A nanobody against an Xre-like antitoxin domain

The target is an antitoxin Xre-like helix-turn-helix domain-containing protein from Bacillota. The site is a largely helical surface with an adjoining loop, and the binder is a 121-residue nanobody.

Target sequence: MYPNLLGQKAFKHLTNQDMAKIIGVSRSTYEQKIKSGRFTPKECTMFCVFFRKPFEYLFFTEKDIS

Starting binder sequence: EVQLVESGGGLVQPGGSLRLSCAASGFTFEFFWMYWVRQAPGKGLEWVSEISPFGDEIKYPDSVKGRFTISRDNAKNTLYLQMNSLRPEDTAVYYCAKGDYSGGRFHIGYRGQGTLVTVSS

Structure prediction before any mutation:
Amino acid sequence: MYPNLLGQKAFKHLTNQDMAKIIGVSRSTYEQKIKSGRFTPKECTMFCVFFRKPFEYLFFTEKDIS
Amino acid sequence: EVQLVESGGGLVQPGGSLRLSCAASGFTFEFFWMYWVRQAPGKGLEWVSEISPFGDEIKYPDSVKGRFTISRDNAKNTLYLQMNSLRPEDTAVYYCAKGDYSGGRFHIGYRGQGTLVTVSS
Repeated sequence: MYPNLLGQKAFKHLTNQDMAKIIGVSRSTYEQKIKSGRFTPKECTMFCVFFRKPFEYLFFTEKDIS
Repeated sequence: EVQLVESGGGLVQPGGSLRLSCAASGFTFEFFWMYWVRQAPGKGLEWVSEISPFGDEIKYPDSVKGRFTISRDNAKNTLYLQMNSLRPEDTAVYYCAKGDYSGGRFHIGYRGQGTLVTVSS
């Protein structure tokens, strides 16, 4: 789960379909990828380009204490 | 292939106005930050304006703020620059440019061939 990516989605009022279009996948594929965290490097770059935010910011995760 | 084609340049008197256009193709225009940059004779590139993918974030340097207006029409894949109250120091080749992110850095990426604006009496 990428809180800063989802924060940008919410700030810009984007739907899951909008997010999917940015990276060139179906809405259902985006929904699977955001749950798994498994975006390709090209997909990550497209979000960085669209939001104009660095990779380290958009794909920041807090480590779980397990 | 990315293509950006600028037009609308010309000769204009000080105080006049011009509207530049940039026709974009070869990429999904609506998802990219777009820029106008200019190069005066014998000078380096100067950033002139930027606009976000949906047109909701726009910035100008102080040198053109209040006189230039950037806009975009995502349905037509076209970027615009309305230039008012033109001054001789605005004389330059104006380039439309596409934003890019590579090597961990944002930069102004591909640009077109440019359109010449000459402001002279």

In the starting design, the binder's CDR1 lies against a nonpolar patch including target Met46, Val49 and Phe50. CDR2 reaches target Lys12, Phe50 and Arg52, while CDR3 covers the target loop from Arg52 to Pro54. Numbering runs sequentially along each chain and follows no antibody scheme, and all mutations are in the binder. Every structure and outcome here reflects a computed view of the interface, not a laboratory measurement.

1. F31W, Y35R, E50R and P53A enter together. Binder Phe31 rests on target Lys21, Ile22 and Phe50, the last shared with binder Pro53, while binder Tyr35 and Glu50 hold target Arg52 by a hydrogen bond and a salt bridge. Swapping in this set is predicted to leave a far weaker binder. No reliable pose emerges. The new arginines plausibly repel target Arg52, but no mutation can be blamed individually.

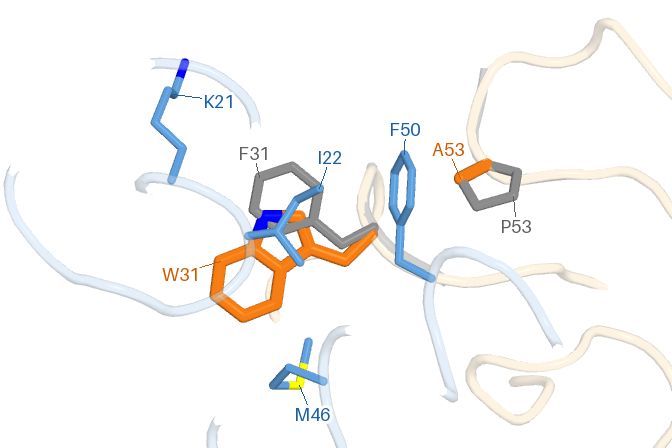
F31W and P53A, overlaid on the earlier pose near target Lys21, Ile22, Met46 and Phe50, with old side chains gray, new ones orange and target residues blue. The close-ups each come from a single predicted structure, whose polar contacts are dashed; the discussion ignores those that don't recur across predictions.

2. Y101Q replaces a CDR3 tyrosine that lies against target Cys48 and Pro54 and hydrogen-bonds to the backbone of target Phe55. In the running best, it seems highly unfavorable to predicted binding. The model cannot place the binder with confidence. Glutamine can form hydrogen bonds, but probably lacks the reach and flat packing surface of the ring.

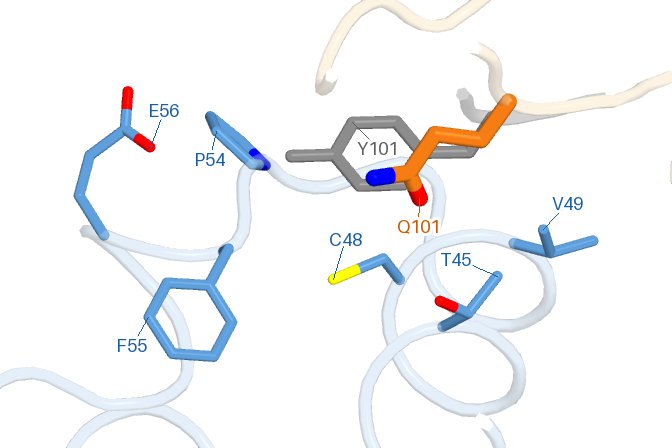
Y101Q with target Cys48, Pro54, Phe55 and their neighbors.

3. P53I alters the CDR2 proline that touches target Phe50. Carrying it, the binder is expected to attach far less firmly. Its position becomes uncertain. Proline may hold CDR2 in a shape that fits, or the branched isoleucine may simply lack room.

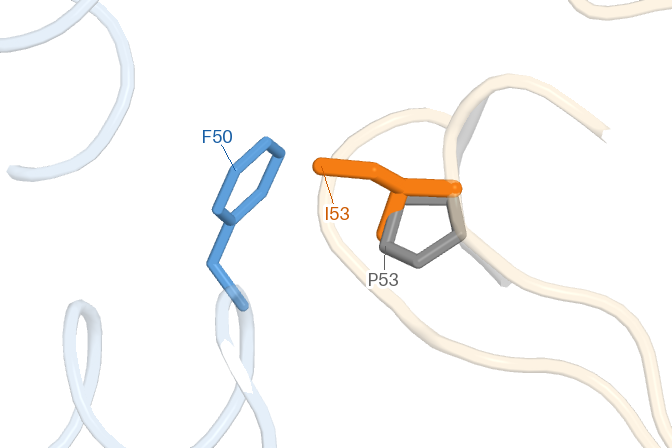
P53I, overlaid on the earlier pose beside target Phe50.

4. F106P removes a CDR3 ring that covers target Cys48, Arg52, Lys53 and Pro54. Computed target engagement is greatly reduced relative to the running best. No dependable contacts can be assigned. Proline presumably cannot span the same surface, and it may also distort the loop.

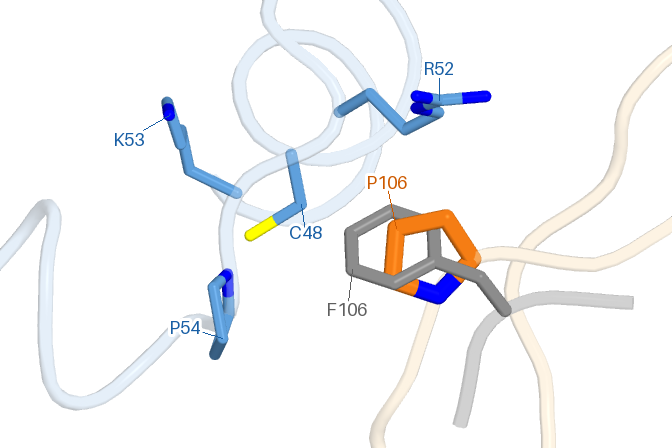
F106P with target Cys48, Arg52, Lys53 and Pro54.

5. H107Y changes a CDR3 histidine that has no lasting contact with the target. The swap is predicted to give a stronger binder, and this variant becomes the running best. The tyrosine also makes no consistent contact, so the interface does not explain the gain.

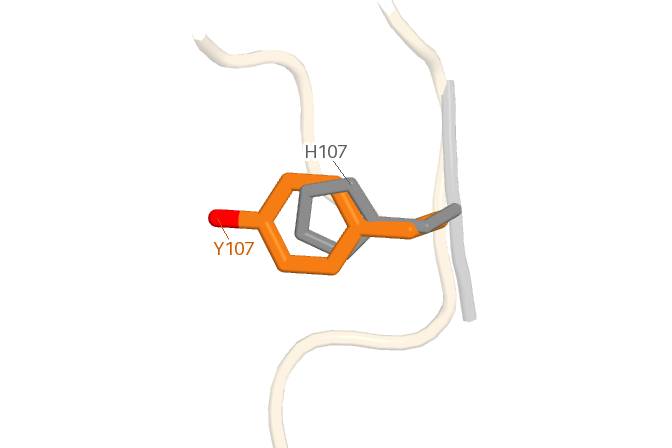
H107Y, with no target residue near enough to draw.

6. R105Y replaces a CDR3 arginine with no regular partner on the target. It seems inconsequential for modelled binding, and the running best stands. Tyrosine finds no partner either, which suggests that the target is largely indifferent to this side chain.

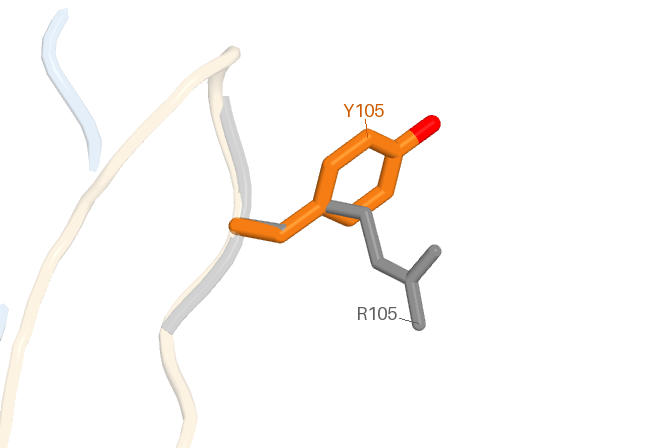
R105Y, with no target residue in drawing range.

7. F32Y adds a hydroxyl to the CDR1 ring that sits on target Met46 and Val49. With it, the binder is expected to attach about as firmly, and the mutation is not kept. Tyrosine meets the same residues, so the ring common to both side chains probably does the work.

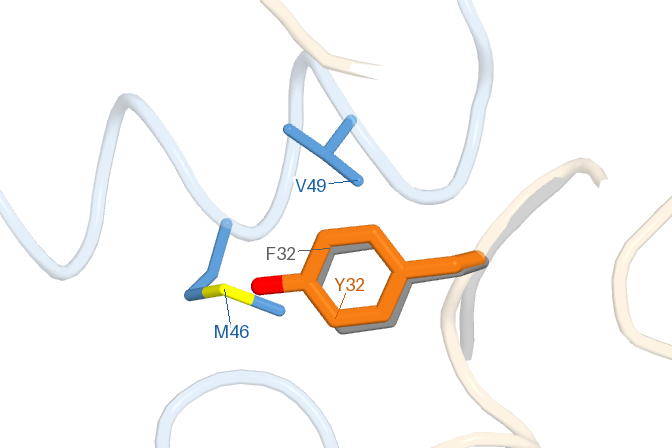
F32Y with target Met46 and Val49.

8. F106L puts an aliphatic side chain in place of the ring spanning target Cys48 and the loop from Arg52 to Pro54. Predicted engagement falls far below that of the running best. The binder has no trustworthy placement. Taken with the proline variant, this suggests that nonpolar character alone is insufficient and that the broad aromatic face matters.

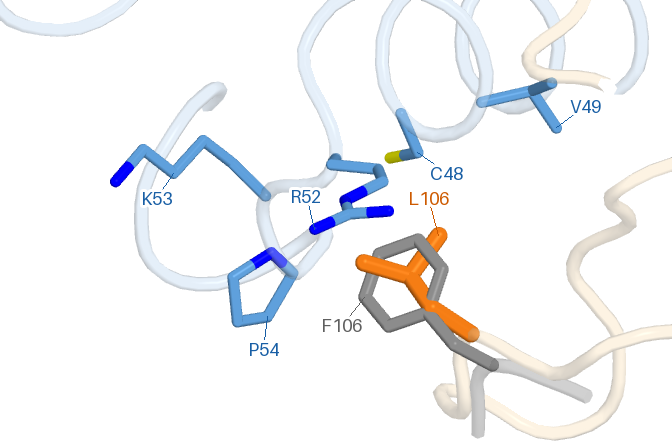
F106L with target Cys48, Val49, Arg52, Lys53 and Pro54.

9. G99L adds a side chain at a CDR3 glycine that makes no persistent target contact. Swapping it in yields a stronger predicted binder and a new running best. Binder Leu99 settles against target Val49 and Arg52, and binder Tyr101 gains packing against target Thr45 and Phe55. Leucine likely fills vacant space between the valine and the arginine's hydrocarbon stem.

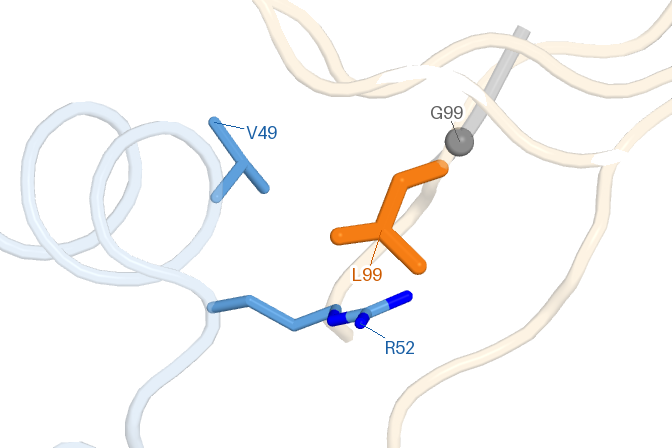
G99L with target Val49 and Arg52.

10. F31R, E50Y, Y101F and F106G span all three CDRs. Binder Phe31 contacts target Lys21, Ile22 and Phe50, binder Glu50 pairs with target Arg52, and binder Tyr101 and Phe106 cover the area around target Cys48 and Pro54. The combination appears strongly unfavorable to computed binding. The complex is poorly defined. Losing a salt bridge, a hydrogen-bonding hydroxyl and aromatic packing could each contribute.

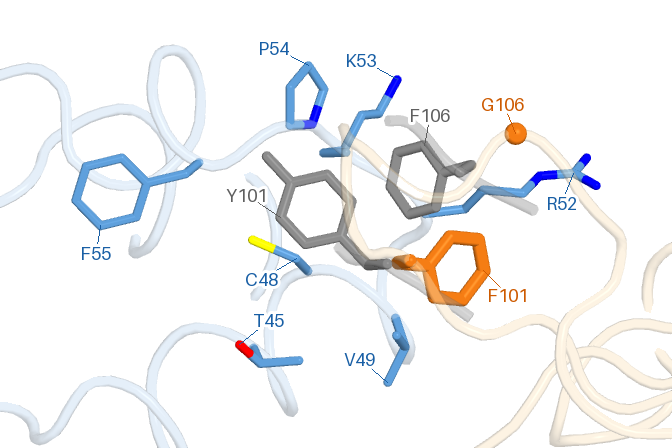
Y101F and F106G, overlaid on the earlier pose near target Cys48, Arg52, Pro54 and Phe55.

11. G55A adds a methyl group to a CDR2 glycine without a stable target contact. Carrying it, the binder is predicted to hold with similar firmness, and the running best is unchanged. Alanine gains no contact, and the loop apparently has room for it.

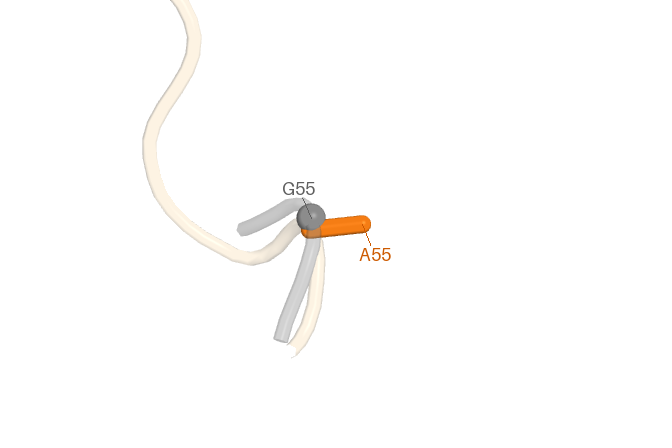
G55A, with no target residue close enough to show.

12. F54L in CDR2 accompanies D100E, R105Y and Y107H in CDR3, the last restoring the original histidine. Binder Phe54 leans on target Leu14 and Phe50, binder Asp100 grazes target Val49, and the other two positions lack steady contacts. Modelled engagement improves, and the whole set passes into the running best. Binder Leu54 retains only target Phe50, and none of the new CDR3 residues touches the target consistently. Binder Phe31 picks up target Met46, while binder Tyr101 loses target Thr45. These shifts do not clearly explain the gain, which cannot be assigned to one mutation.

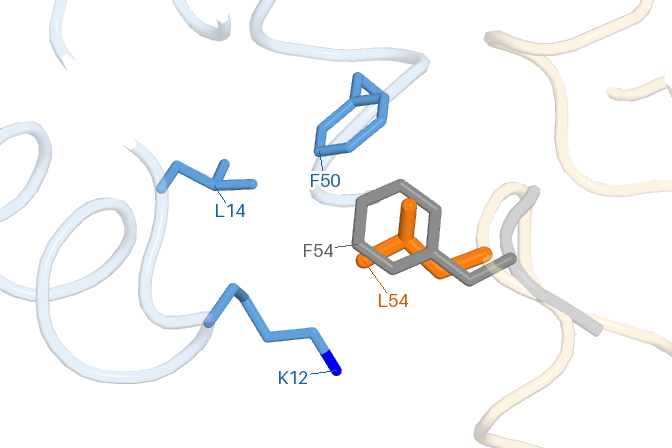
F54L with target Lys12, Leu14 and Phe50.

13. W33V shrinks a CDR1 tryptophan that lies along target Arg52 and hydrogen-bonds to the backbone of target Phe50. The exchange is expected to leave a much weaker binder. Valine still touches the arginine, but the hydrogen bond disappears and binder Leu99 loses target Val49. The indole probably matters because it combines a wide surface with a hydrogen-bond donor.

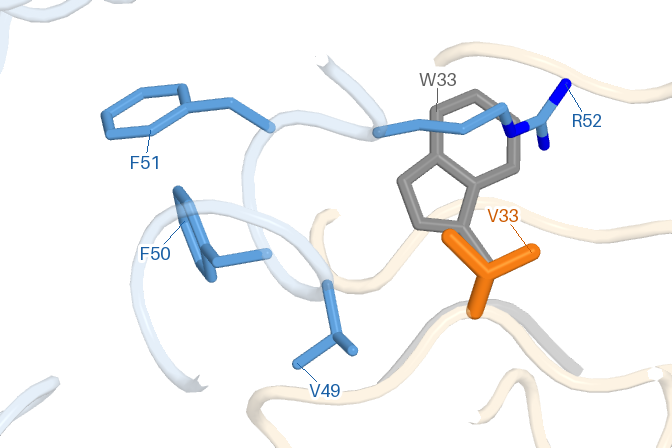
W33V with target Val49, Phe50, Phe51 and Arg52.

14. P53A, D56E, Y101N and F106N come as a group. Binder Pro53 touches target Phe50, binder Asp56 forms a salt bridge with target Lys12, and both CDR3 rings rest on target Cys48 and Pro54. Placed in the running best, the group seems very unfavorable to predicted binding. No convincing arrangement results. Trading both rings for small amides is a plausible cause, given the single mutations at those positions, although this variant does not separate the effects.

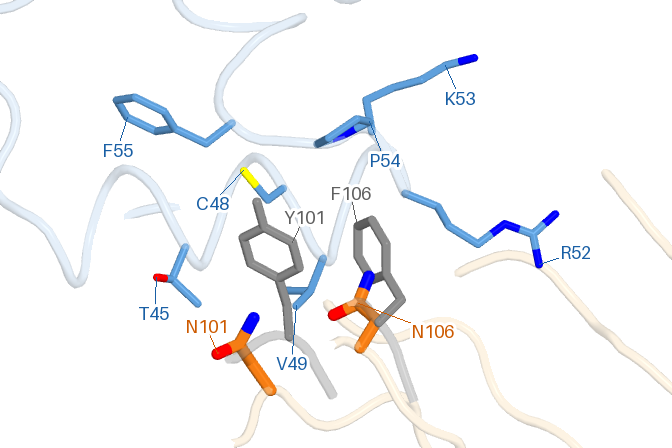
F106N and Y101N, overlaid on the earlier pose near target Cys48, Arg52, Pro54 and Phe55.

15. E50L exchanges the CDR2 glutamate paired with target Arg52 for a nonpolar residue. Bearing it, the binder is predicted to attach much less firmly. The model settles on no clear pose. Leucine cannot form the salt bridge, and probably leaves the arginine's charge poorly compensated near binder Lys59.

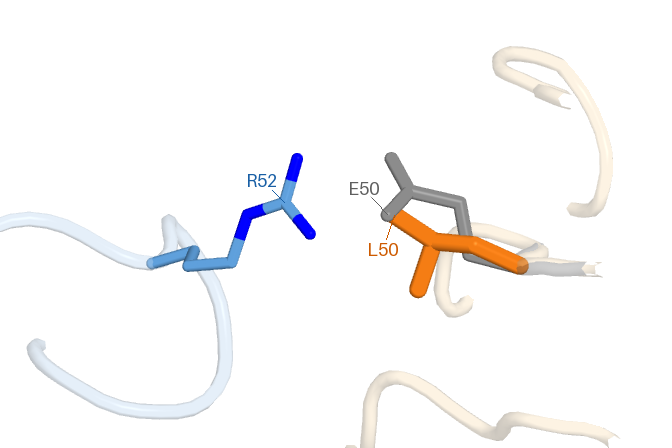
E50L, overlaid on the earlier pose beside target Arg52.

16. F32V, E50D, D56E and L99Y change size without changing charge. Binder Phe32 contacts target Met46 and Val49, and binder Leu99 contacts target Val49 and Arg52. Binder Glu50 and Asp56 pair with target Arg52 and Lys12, respectively. Computed engagement drops sharply relative to the running best. The new contacts cannot be read reliably. Side-chain length and shape may matter alongside charge, but the responsible mutation is unknown.

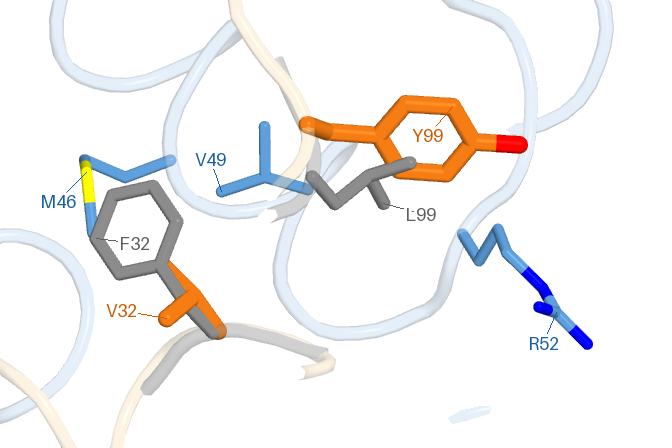
L99Y and F32V, overlaid on the earlier pose near target Met46, Val49 and Arg52.

17. T28P alters a CDR1 threonine that only brushes target Met46. Swapping it in is predicted to leave an about equally good binder, so it is not carried forward. Proline makes the same glancing contact, consistent with a tolerant position at the rim.

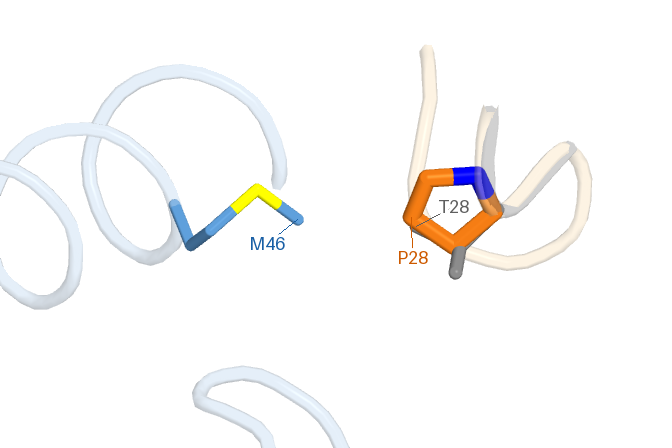
T28P with target Met46.

18. F31M, P53V, L99I and Y101L all introduce nonpolar side chains. Binder Phe31 and Pro53 share target Phe50, binder Leu99 meets target Val49 and Arg52, and binder Tyr101 engages target Cys48, Pro54 and Phe55. Together the mutations seem severely unfavorable to modelled binding. The binder's placement is unresolved. The site likely needs particular shapes, and perhaps the tyrosine's hydrogen bond, though the contributions cannot be separated.

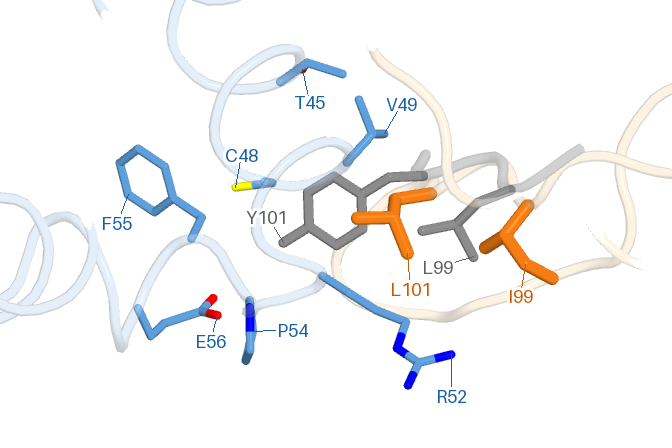
Y101L and L99I, overlaid on the earlier pose near target Cys48, Val49, Arg52, Pro54 and Phe55.

The best design overall is variant 12, which ranks far above the start in predicted binding. It differs from the start by F54L, G99L, D100E and R105Y.

Final binder sequence: EVQLVESGGGLVQPGGSLRLSCAASGFTFEFFWMYWVRQAPGKGLEWVSEISPLGDEIKYPDSVKGRFTISRDNAKNTLYLQMNSLRPEDTAVYYCAKLEYSGGYFHIGYRGQGTLVTVSS

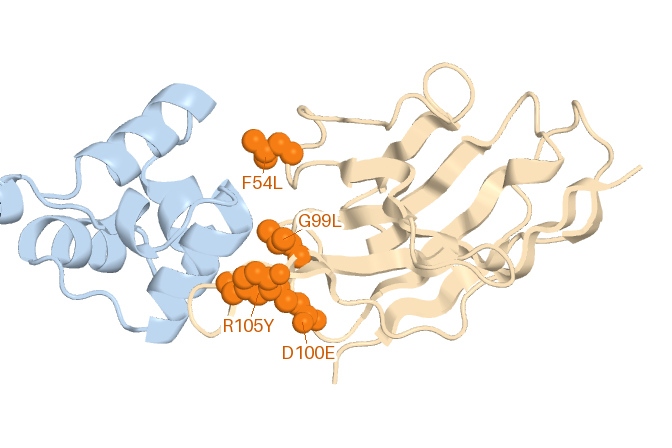
The final complex, with the target pale blue, the binder pale orange and the side chains that differ from the start as orange spheres.

The predictions favor a binder that surrounds target Arg52 with complementary chemistry. Binder Glu50 supplies the opposite charge, Tyr35 a hydrogen bond, and Trp33, Leu99 and Phe106 the packing surface. Large aromatic side chains are preferred at binder positions 33, 101 and 106, with Trp33 and Tyr101 also hydrogen-bonding to the target backbone. Leucine is favored over glycine at binder position 99, and proline over isoleucine at 53.

On the target's helical face, binder Phe31, Pro53, Leu54 and either phenylalanine or tyrosine at position 32 cover the nonpolar patch. Binder Asp56 and Glu57 pair with target Lys12, although neither is tested alone. Binder positions 28, 55 and 105 tolerate the substitutions tried. The predictions argue against removing the acid that faces target Arg52, giving up binder Pro53, or replacing the central aromatic rings with smaller side chains, even nonpolar ones.